# Reading a Nanobody Interface on Ketohydroxyglutarate Aldolase

## The target and its site

The target is ketohydroxyglutarate aldolase from Actinomycetes; the sequence shown may be one domain of it.

Target sequence: MNNPSPGAEPVGVILSVDPDRFSDVVEALRRTGLTVTGEQPVLGTLAGTIAEDRIPELSRVDGVESVDRERTYRLPPPDSPVE

The binder is a nanobody, a single antibody domain that meets its target mainly through three loops: CDR1, CDR2 and CDR3. Numbering here runs sequentially along each chain, not by an antibody scheme.

Starting binder: QVQLQESGGGLVQAGGSLRLSCAASGSISSNNAVGWYRQAPGKEREFVAGIRRRGILRYADSVKGRFTISRDNAKNTVYLQMNSLKPEDTAVYYCAVVSVVPVEDDENNLKLIIYWGQGTQVTVSS

This is the structural model for those sequences.
Amino acid sequence: MNNPSPGAEPVGVILSVDPDRFSDVVEALRRTGLTVTGEQPVLGTLAGTIAEDRIPELSRVDGVESVDRERTYRLPPPDSPVE
Amino acid sequence: QVQLQESGGGLVQAGGSLRLSCAASGSISSNNAVGWYRQAPGKEREFVAGIRRRGILRYADSVKGRFTISRDNAKNTVYLQMNSLKPEDTAVYYCAVVSVVPVEDDENNLKLIIYWGQGTQVTVSS
């Protein structure tokens, strides 16, 4: 068995969720396929893993503010004109 | 290890303004969630304001329209501008940062660590 497809491998994500609904949003994310690896309800932050091709589904869960792959520590790029 | 130091607190008359600063001893990612909490004597620490990933801002209902959170990533500093202060804003204000750490350098195994500052007293007199 060779390497699975890129979209099948679990990848790490960081999420910002509504802190007033933290437990409910986390449970909905688990039902969507997220494996939770860390929680910091204080600032509504959640870490977990999910199949890469399912990341867009996390963004559609009610109460999710953002979903990101963790980046190396560096200055952010300038704002894009399209934004 | 990140160490946070708040400053800018003090005594101010109701209706006045203060600007709190939170300087970090180490570099913090522009994407780390940062925020302010406060604690009045005999009460639990409560959320005031936060900057989430992607710059999403959130405020407690009690401070909306009066307080503004911001950050200067070049200075590793988080700010809280507090206007129209009320006696019920009297508290020790703490800044917080949630850092993201890969376990064993595995970017697919992330740990969340919260860091707190030592606090700065804000006292609003009537």

The site combines strands and loops. Target residues I14, V42, L43 and L46 offer greasy surface, while D18, E65, D68 and E70 bring negative charge. In the starting model, binder arginines R53, R54 and R58 face the acids, and V98, L110 and L112 of CDR3 cover much of the greasy part.

All structures here are computed, and each verdict on binding is a prediction resting on a modelled interface score, not a measurement. Each trial is compared with the running best, which at first is the starting design.

## CDR2 and CDR1 near the acidic residues

Trial 1 makes the replacement I56F in CDR2. It is predicted to impair binding, so the starting design remains the running best. I56 lies against target E65. The larger, aromatic F56 loses that contact and only grazes S66, although N109 of the binder newly touches T37. The likely reason is size: the ring does not seem to settle where isoleucine did.

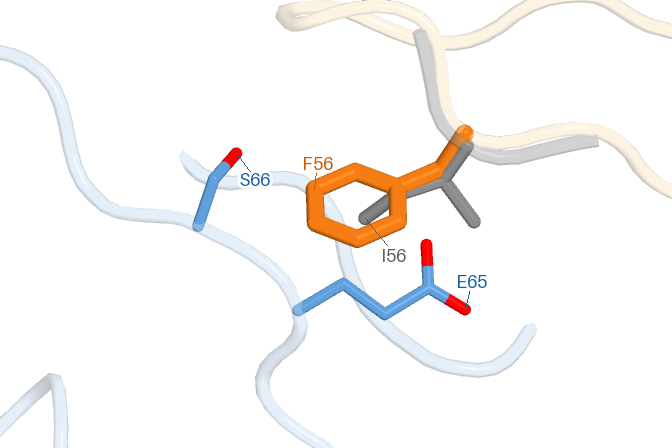
Close-up of I56F, with the old side chain in gray, the new one in orange and target residues E65 and S66 in blue. Here and below, any dashes link polar atoms that lie close in one sampled model; some don't hold up in repeat predictions, and the text doesn't count them.

Trial 2 tests G35T, in CDR1. By the model, the variant is less likely to bind, and it is set aside. G35 makes only slight contact with target L43, whereas T35 rests firmly against it. Yet the whole pose shifts. Binder A33 leaves L43, V98 leaves Q40, and R53 loses its salt bridge with E70, while binder E107 moves close to that same E70. Two negative charges side by side repel, which may be part of the cost.

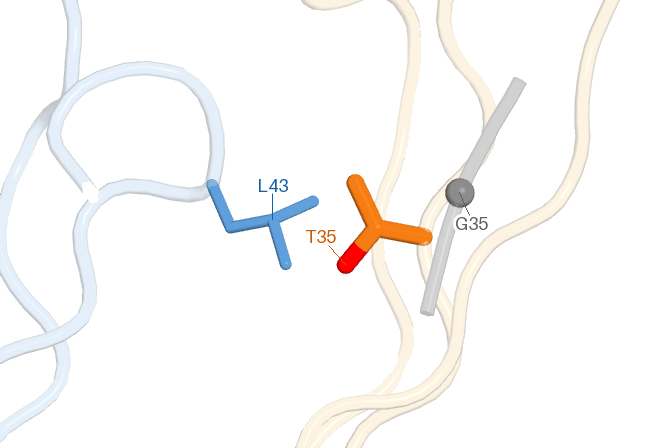
Close-up of G35T, with target residue L43 drawn.

Trial 3 turns to R54V, in CDR2. The replacement is predicted to destabilize the complex, and the running best is unchanged. R54 lies against target S66, its side chain hydrogen-bonds to the backbone of V67, and its charge pairs with D68. V54 keeps no steady contact with the target. Valine is short and uncharged, so it can replace neither the salt bridge nor the hydrogen bond, a plausible reason for the loss.

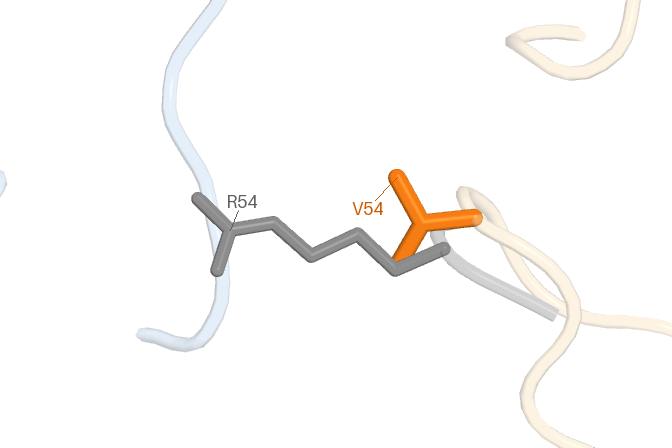
Close-up of R54V, where no target residue is close enough to be drawn.

Trial 4 places a positive charge in CDR1 with S27R. The score shows no clear change, and the starting design is kept. Neither S27 nor R27 holds a steady contact with the target, which fits the flat result. Elsewhere in the model, R53 loses its salt bridge with E70 and I56 its contact with E65; the contacts at position 27 do not explain why.

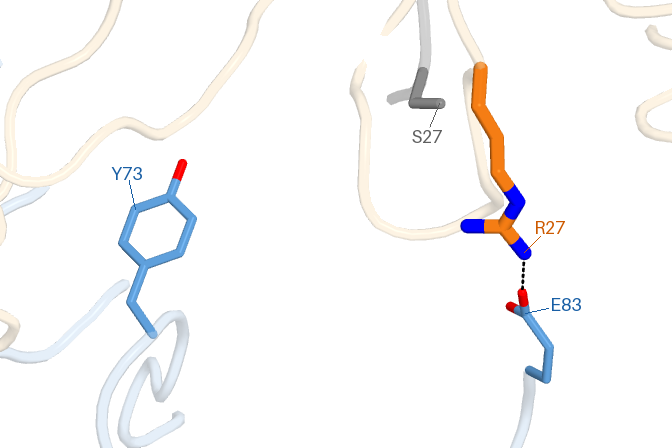
Close-up of S27R, with target residues Y73 and E83 drawn.

## Around target L43

Trial 5 combines I28L + R52I + L110T, spanning all three loops. The trio is far inferior by the score and is not carried forward. Position 28 has no steady contact before or after. In CDR2, R52 rests against target P19 and its side chain hydrogen-bonds to the backbone of L43; I52 touches S16 and E65 instead. In CDR3, L110 lies against G12, I14 and E70, and its backbone hydrogen-bonds to T37, but T110 is left with only glancing contacts. The smaller, more polar threonine may cover the greasy surface poorly, though the trial cannot divide the blame.

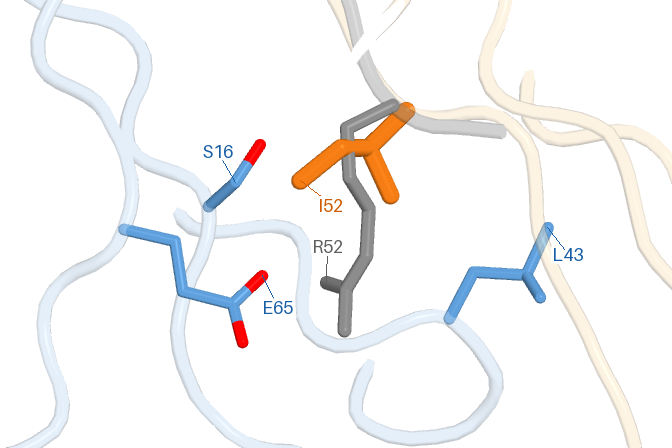
Close-up of R52I, with target residues S16, L43 and E65 drawn.

Trial 6 tries R52M on its own. Binding is predicted to be impaired, and the running best stands. M52 still touches target P19 and now lies against L43, but the arginine's hydrogen bond to the L43 backbone is gone. Methionine has no group to replace that bond, and its added packing apparently does not make up for it.

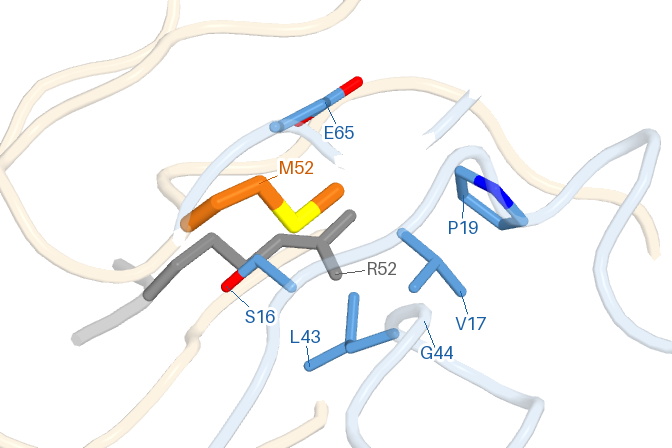
Close-up of R52M, with target residues S16, V17, P19, L43, G44 and E65 drawn.

Trial 7 makes a small enlargement in CDR1, A33V. The model rates this variant less likely to bind, so alanine stays. Both A33 and V33 rest against target L43, and binder Y37 even gains contact with the same residue. The listed contacts therefore do not explain the loss; the extra bulk of valine may carry a cost they do not show.

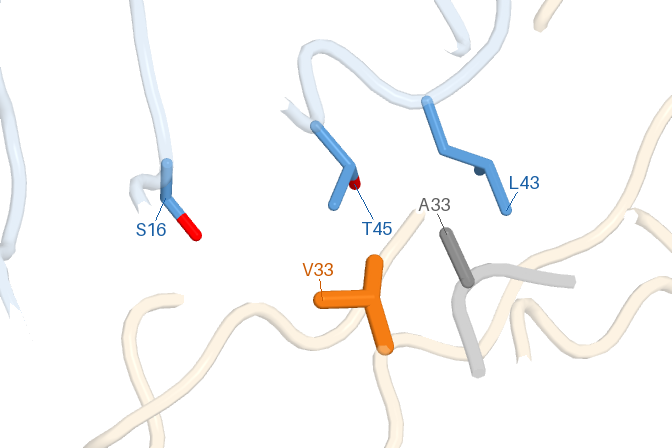
Close-up of A33V, with target residues S16, L43 and T45 drawn.

Trial 8 replaces a greasy CDR3 side chain with a polar one, V98N. The complex is predicted to be strongly destabilized, and the replacement is dropped. V98 lies against target Q40, L43 and T45. N98 still touches Q40 and L43 and forms a hydrogen bond to T45, while the backbone hydrogen bond from L110 to T37 disappears. A likely reason is that a polar amide is a poor partner for L43, and one new hydrogen bond does not compensate.

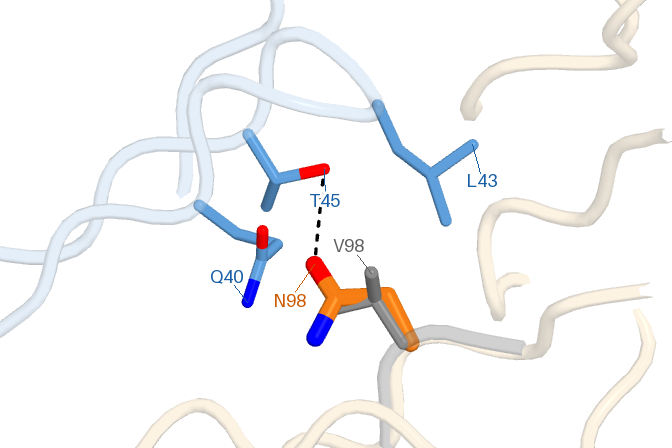
Close-up of V98N, with target residues Q40, L43 and T45 drawn.

Trial 9 returns to position 52 with R52L. This replacement is predicted to improve binding, and it becomes the running best. Like methionine, L52 gives up the arginine's hydrogen bond to the L43 backbone, but it touches S16 and E65 as well as P19 and L43. Around it, the Y37 side chain gains a hydrogen bond to the L43 backbone and packs against L43, and F47 reaches P19. The backbone hydrogen bond from L110 to T37 is lost. Broader greasy contact probably outweighs the lost bonds.

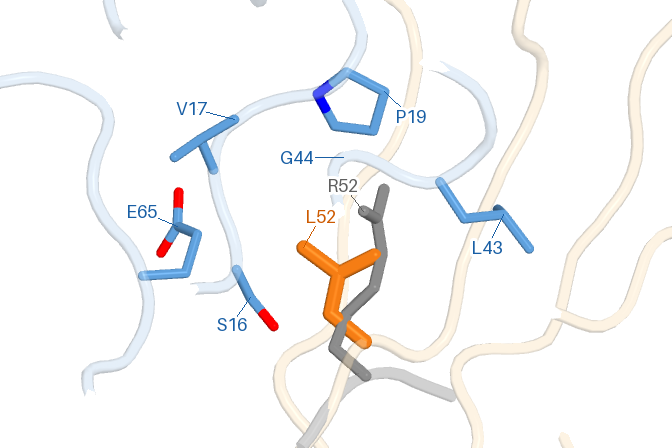
Close-up of R52L, with target residues S16, V17, P19, L43, G44 and E65 drawn.

## CDR1 and CDR3 at the rim and center

Trial 10 adds S29Y + L110Y + I114S to the design carrying L52. The combination is superior by the predicted score, and all three replacements are carried forward. In CDR1, Y29 makes slight contact with target L75 and P76, where S29 had none that was steady. In CDR3, Y110 keeps the contact with I14 and adds E70, while S114 keeps V42 but gives up Q40. V98 also gains V42, the L112 backbone hydrogen-bonds to Q40, and E107 loses a salt bridge with R74. Tyrosine's large ring with a polar end suits a mixed surface, but no single replacement can be credited.

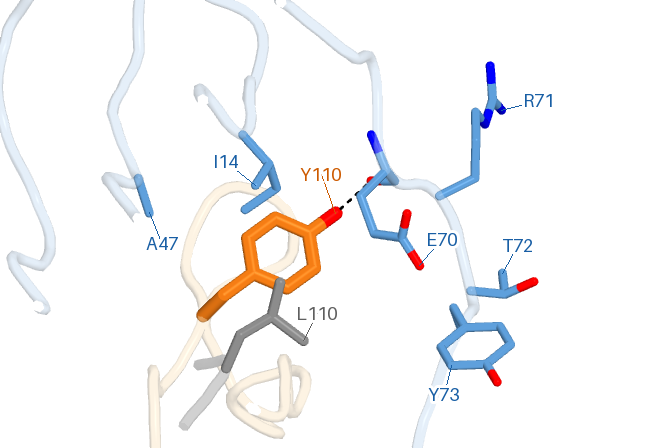
Close-up of L110Y, with target residues I14, A47, E70, R71, T72 and Y73 drawn.

Trial 11 revisits position 33 with A33P. The new design is more likely to bind, by the model, and takes over as the running best. P33 rests against target L43, just as A33 does. Elsewhere, the E107 backbone gains a hydrogen bond to R71, while F47 leaves D20 and R54 loses its salt bridge with D68. These contacts do not settle the matter. Proline is more rigid than alanine or valine, so a steadier loop is one possible reason.

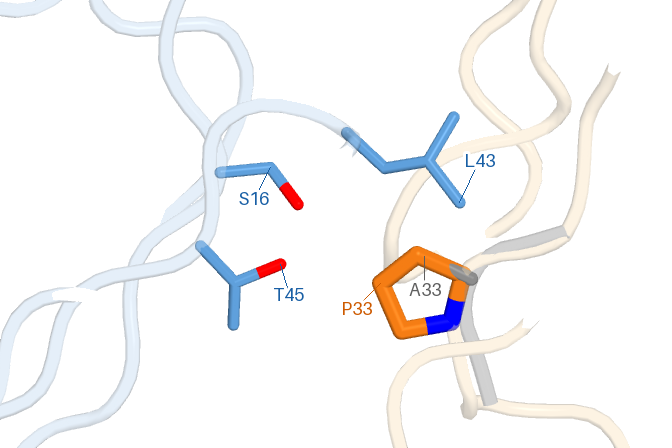
Close-up of A33P, with target residues S16, L43 and T45 drawn.

## Along CDR3

Trial 12 swaps one greasy residue for another of equal size, I113L. The predicted binding is essentially level, and the running best is retained. Both side chains only brush target Q40, so there is little for the swap to alter.

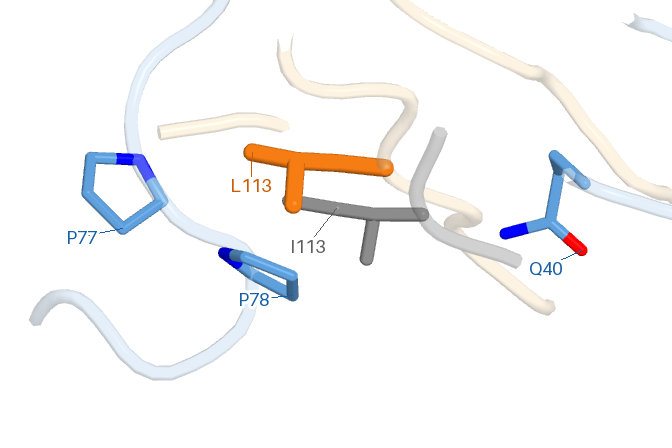
Close-up of I113L, with target residues Q40, P77 and P78 drawn.

Trial 13 replaces three charged residues at once: E104L + D105Y + K111I. No clear difference is predicted, and none of the three is kept. None of these positions has a steady target contact before or after, in keeping with the result. Nearby, Y110 gains contact with E70 and the E107 backbone loses its hydrogen bond to R71.

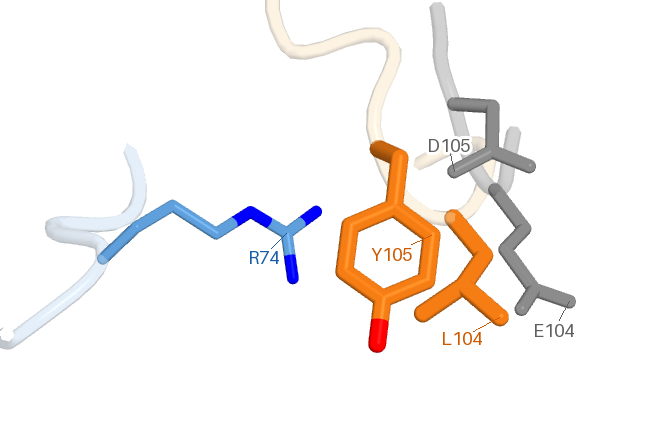
Close-up of D105Y and E104L, with target residue R74 drawn.

Trial 14 tests L112T. The replacement is predicted to impair binding severely, and leucine stays. L112 lies against six target residues, G38, E39, Q40, T45, L46 and A47, and its backbone hydrogen-bonds to Q40. T112 keeps only a contact with Q40. N108 also leaves G12, Y110 leaves A47, and the E107 backbone loses R71, though R54 regains its salt bridge with D68. Threonine is smaller and more polar, so it probably cannot fill the space leucine covers.

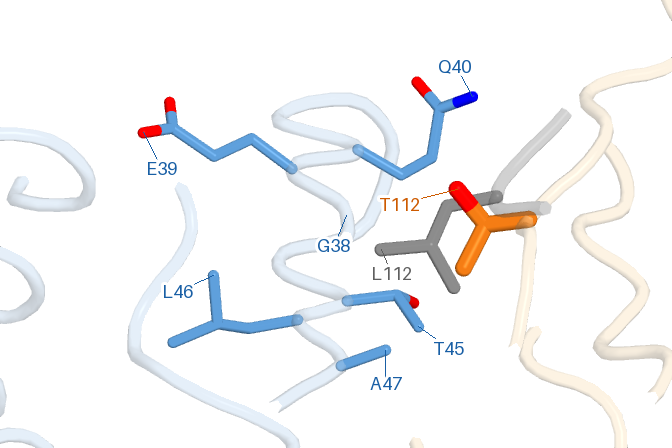
Close-up of L112T, with target residues G38, E39, Q40, T45, L46 and A47 drawn.

Trial 15 tries D105Y alone. The score again barely distinguishes the variant from the running best, which stays in place. D105 has no steady contact, while Y105 now lies against target S80. One added contact at the edge seems to bring little predicted benefit.

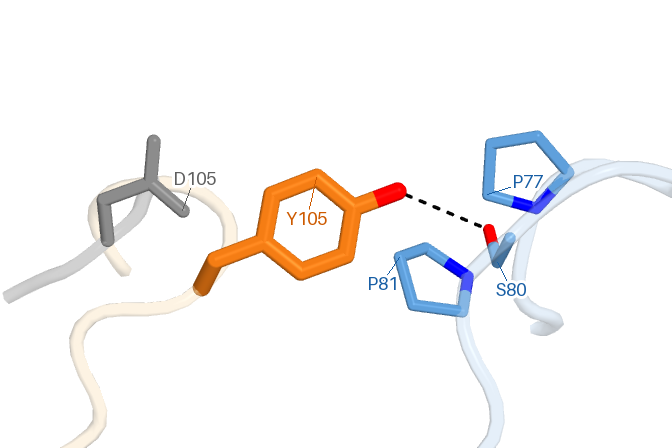
Close-up of D105Y, with target residues P77, S80 and P81 drawn.

## CDR2 beside P19 and L43

Trial 16 puts arginine back at position 52, as L52R. It is predicted to destabilize the complex, and L52 is kept. R52 makes side-chain hydrogen bonds to the backbones of V17 and L43, pairs with E65, and touches P19 and L43. But the pose shifts: Y37 loses both its hydrogen bond and its packing at L43, and F47 leaves P19. The new polar contacts apparently do not repay that lost neighborhood.

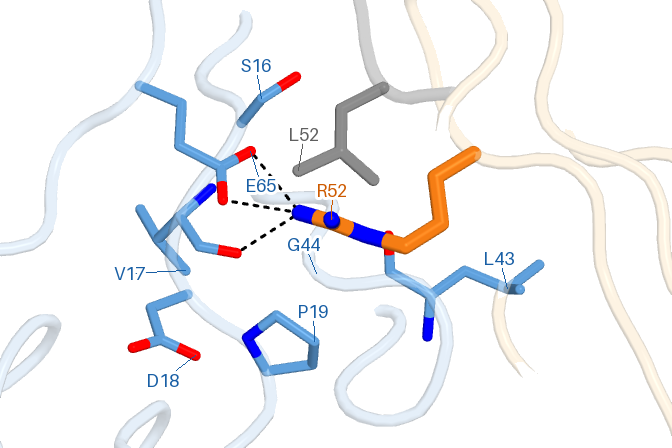
Close-up of L52R, with target residues S16, V17, D18, P19, L43, G44 and E65 drawn.

## The complete interface

The overall best is the design from trial 11, which carries S29Y, A33P, R52L, L110Y and I114S. It is predicted to bind far better than the starting design, and its modelled interface is confident.

Final binder: QVQLQESGGGLVQAGGSLRLSCAASGSIYSNNPVGWYRQAPGKEREFVAGILRRGILRYADSVKGRFTISRDNAKNTVYLQMNSLKPEDTAVYYCAVVSVVPVEDDENNYKLISYWGQGTQVTVSS

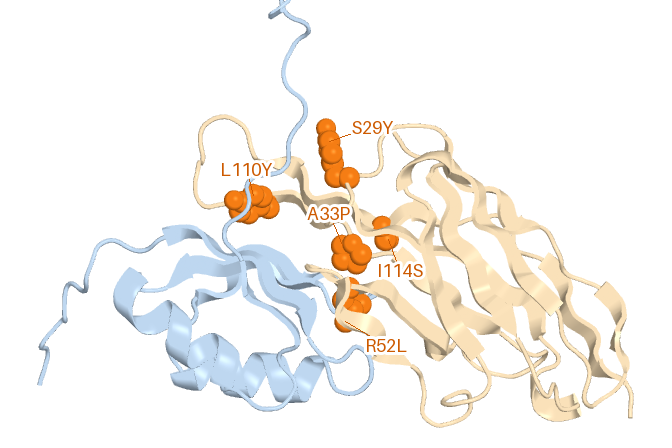
The whole final complex, with the target in pale blue, the binder in pale orange and the side chains that differ from the start as orange spheres.

## What this target wants from a binder

The predictions favor a greasy core around target L43. Position 112 needs a large greasy side chain such as leucine, and position 98 favors valine over polar asparagine. At position 52, leucine is preferred to arginine and methionine; isoleucine was tried only in company. At position 33, proline is favored over alanine, and valine is disfavored, for reasons the contacts leave open.

Near the acids, arginine is favored over valine at 54, even though its salt bridge with D68 is absent from the final model, where R53 pairs with D68 and R58 with D18 and E65. Isoleucine suits 56 better than phenylalanine, and glycine suits 35 better than threonine.

Tyrosine at 29 and 110 and serine at 114 arrived together, so their separate worth is unknown. Positions 27, 104, 105, 111 and 113 appear tolerant of the changes tried. The predictions advise against trading greasy contact for a lone hydrogen bond, adding bulk at tight positions, or bringing negative charge near E70.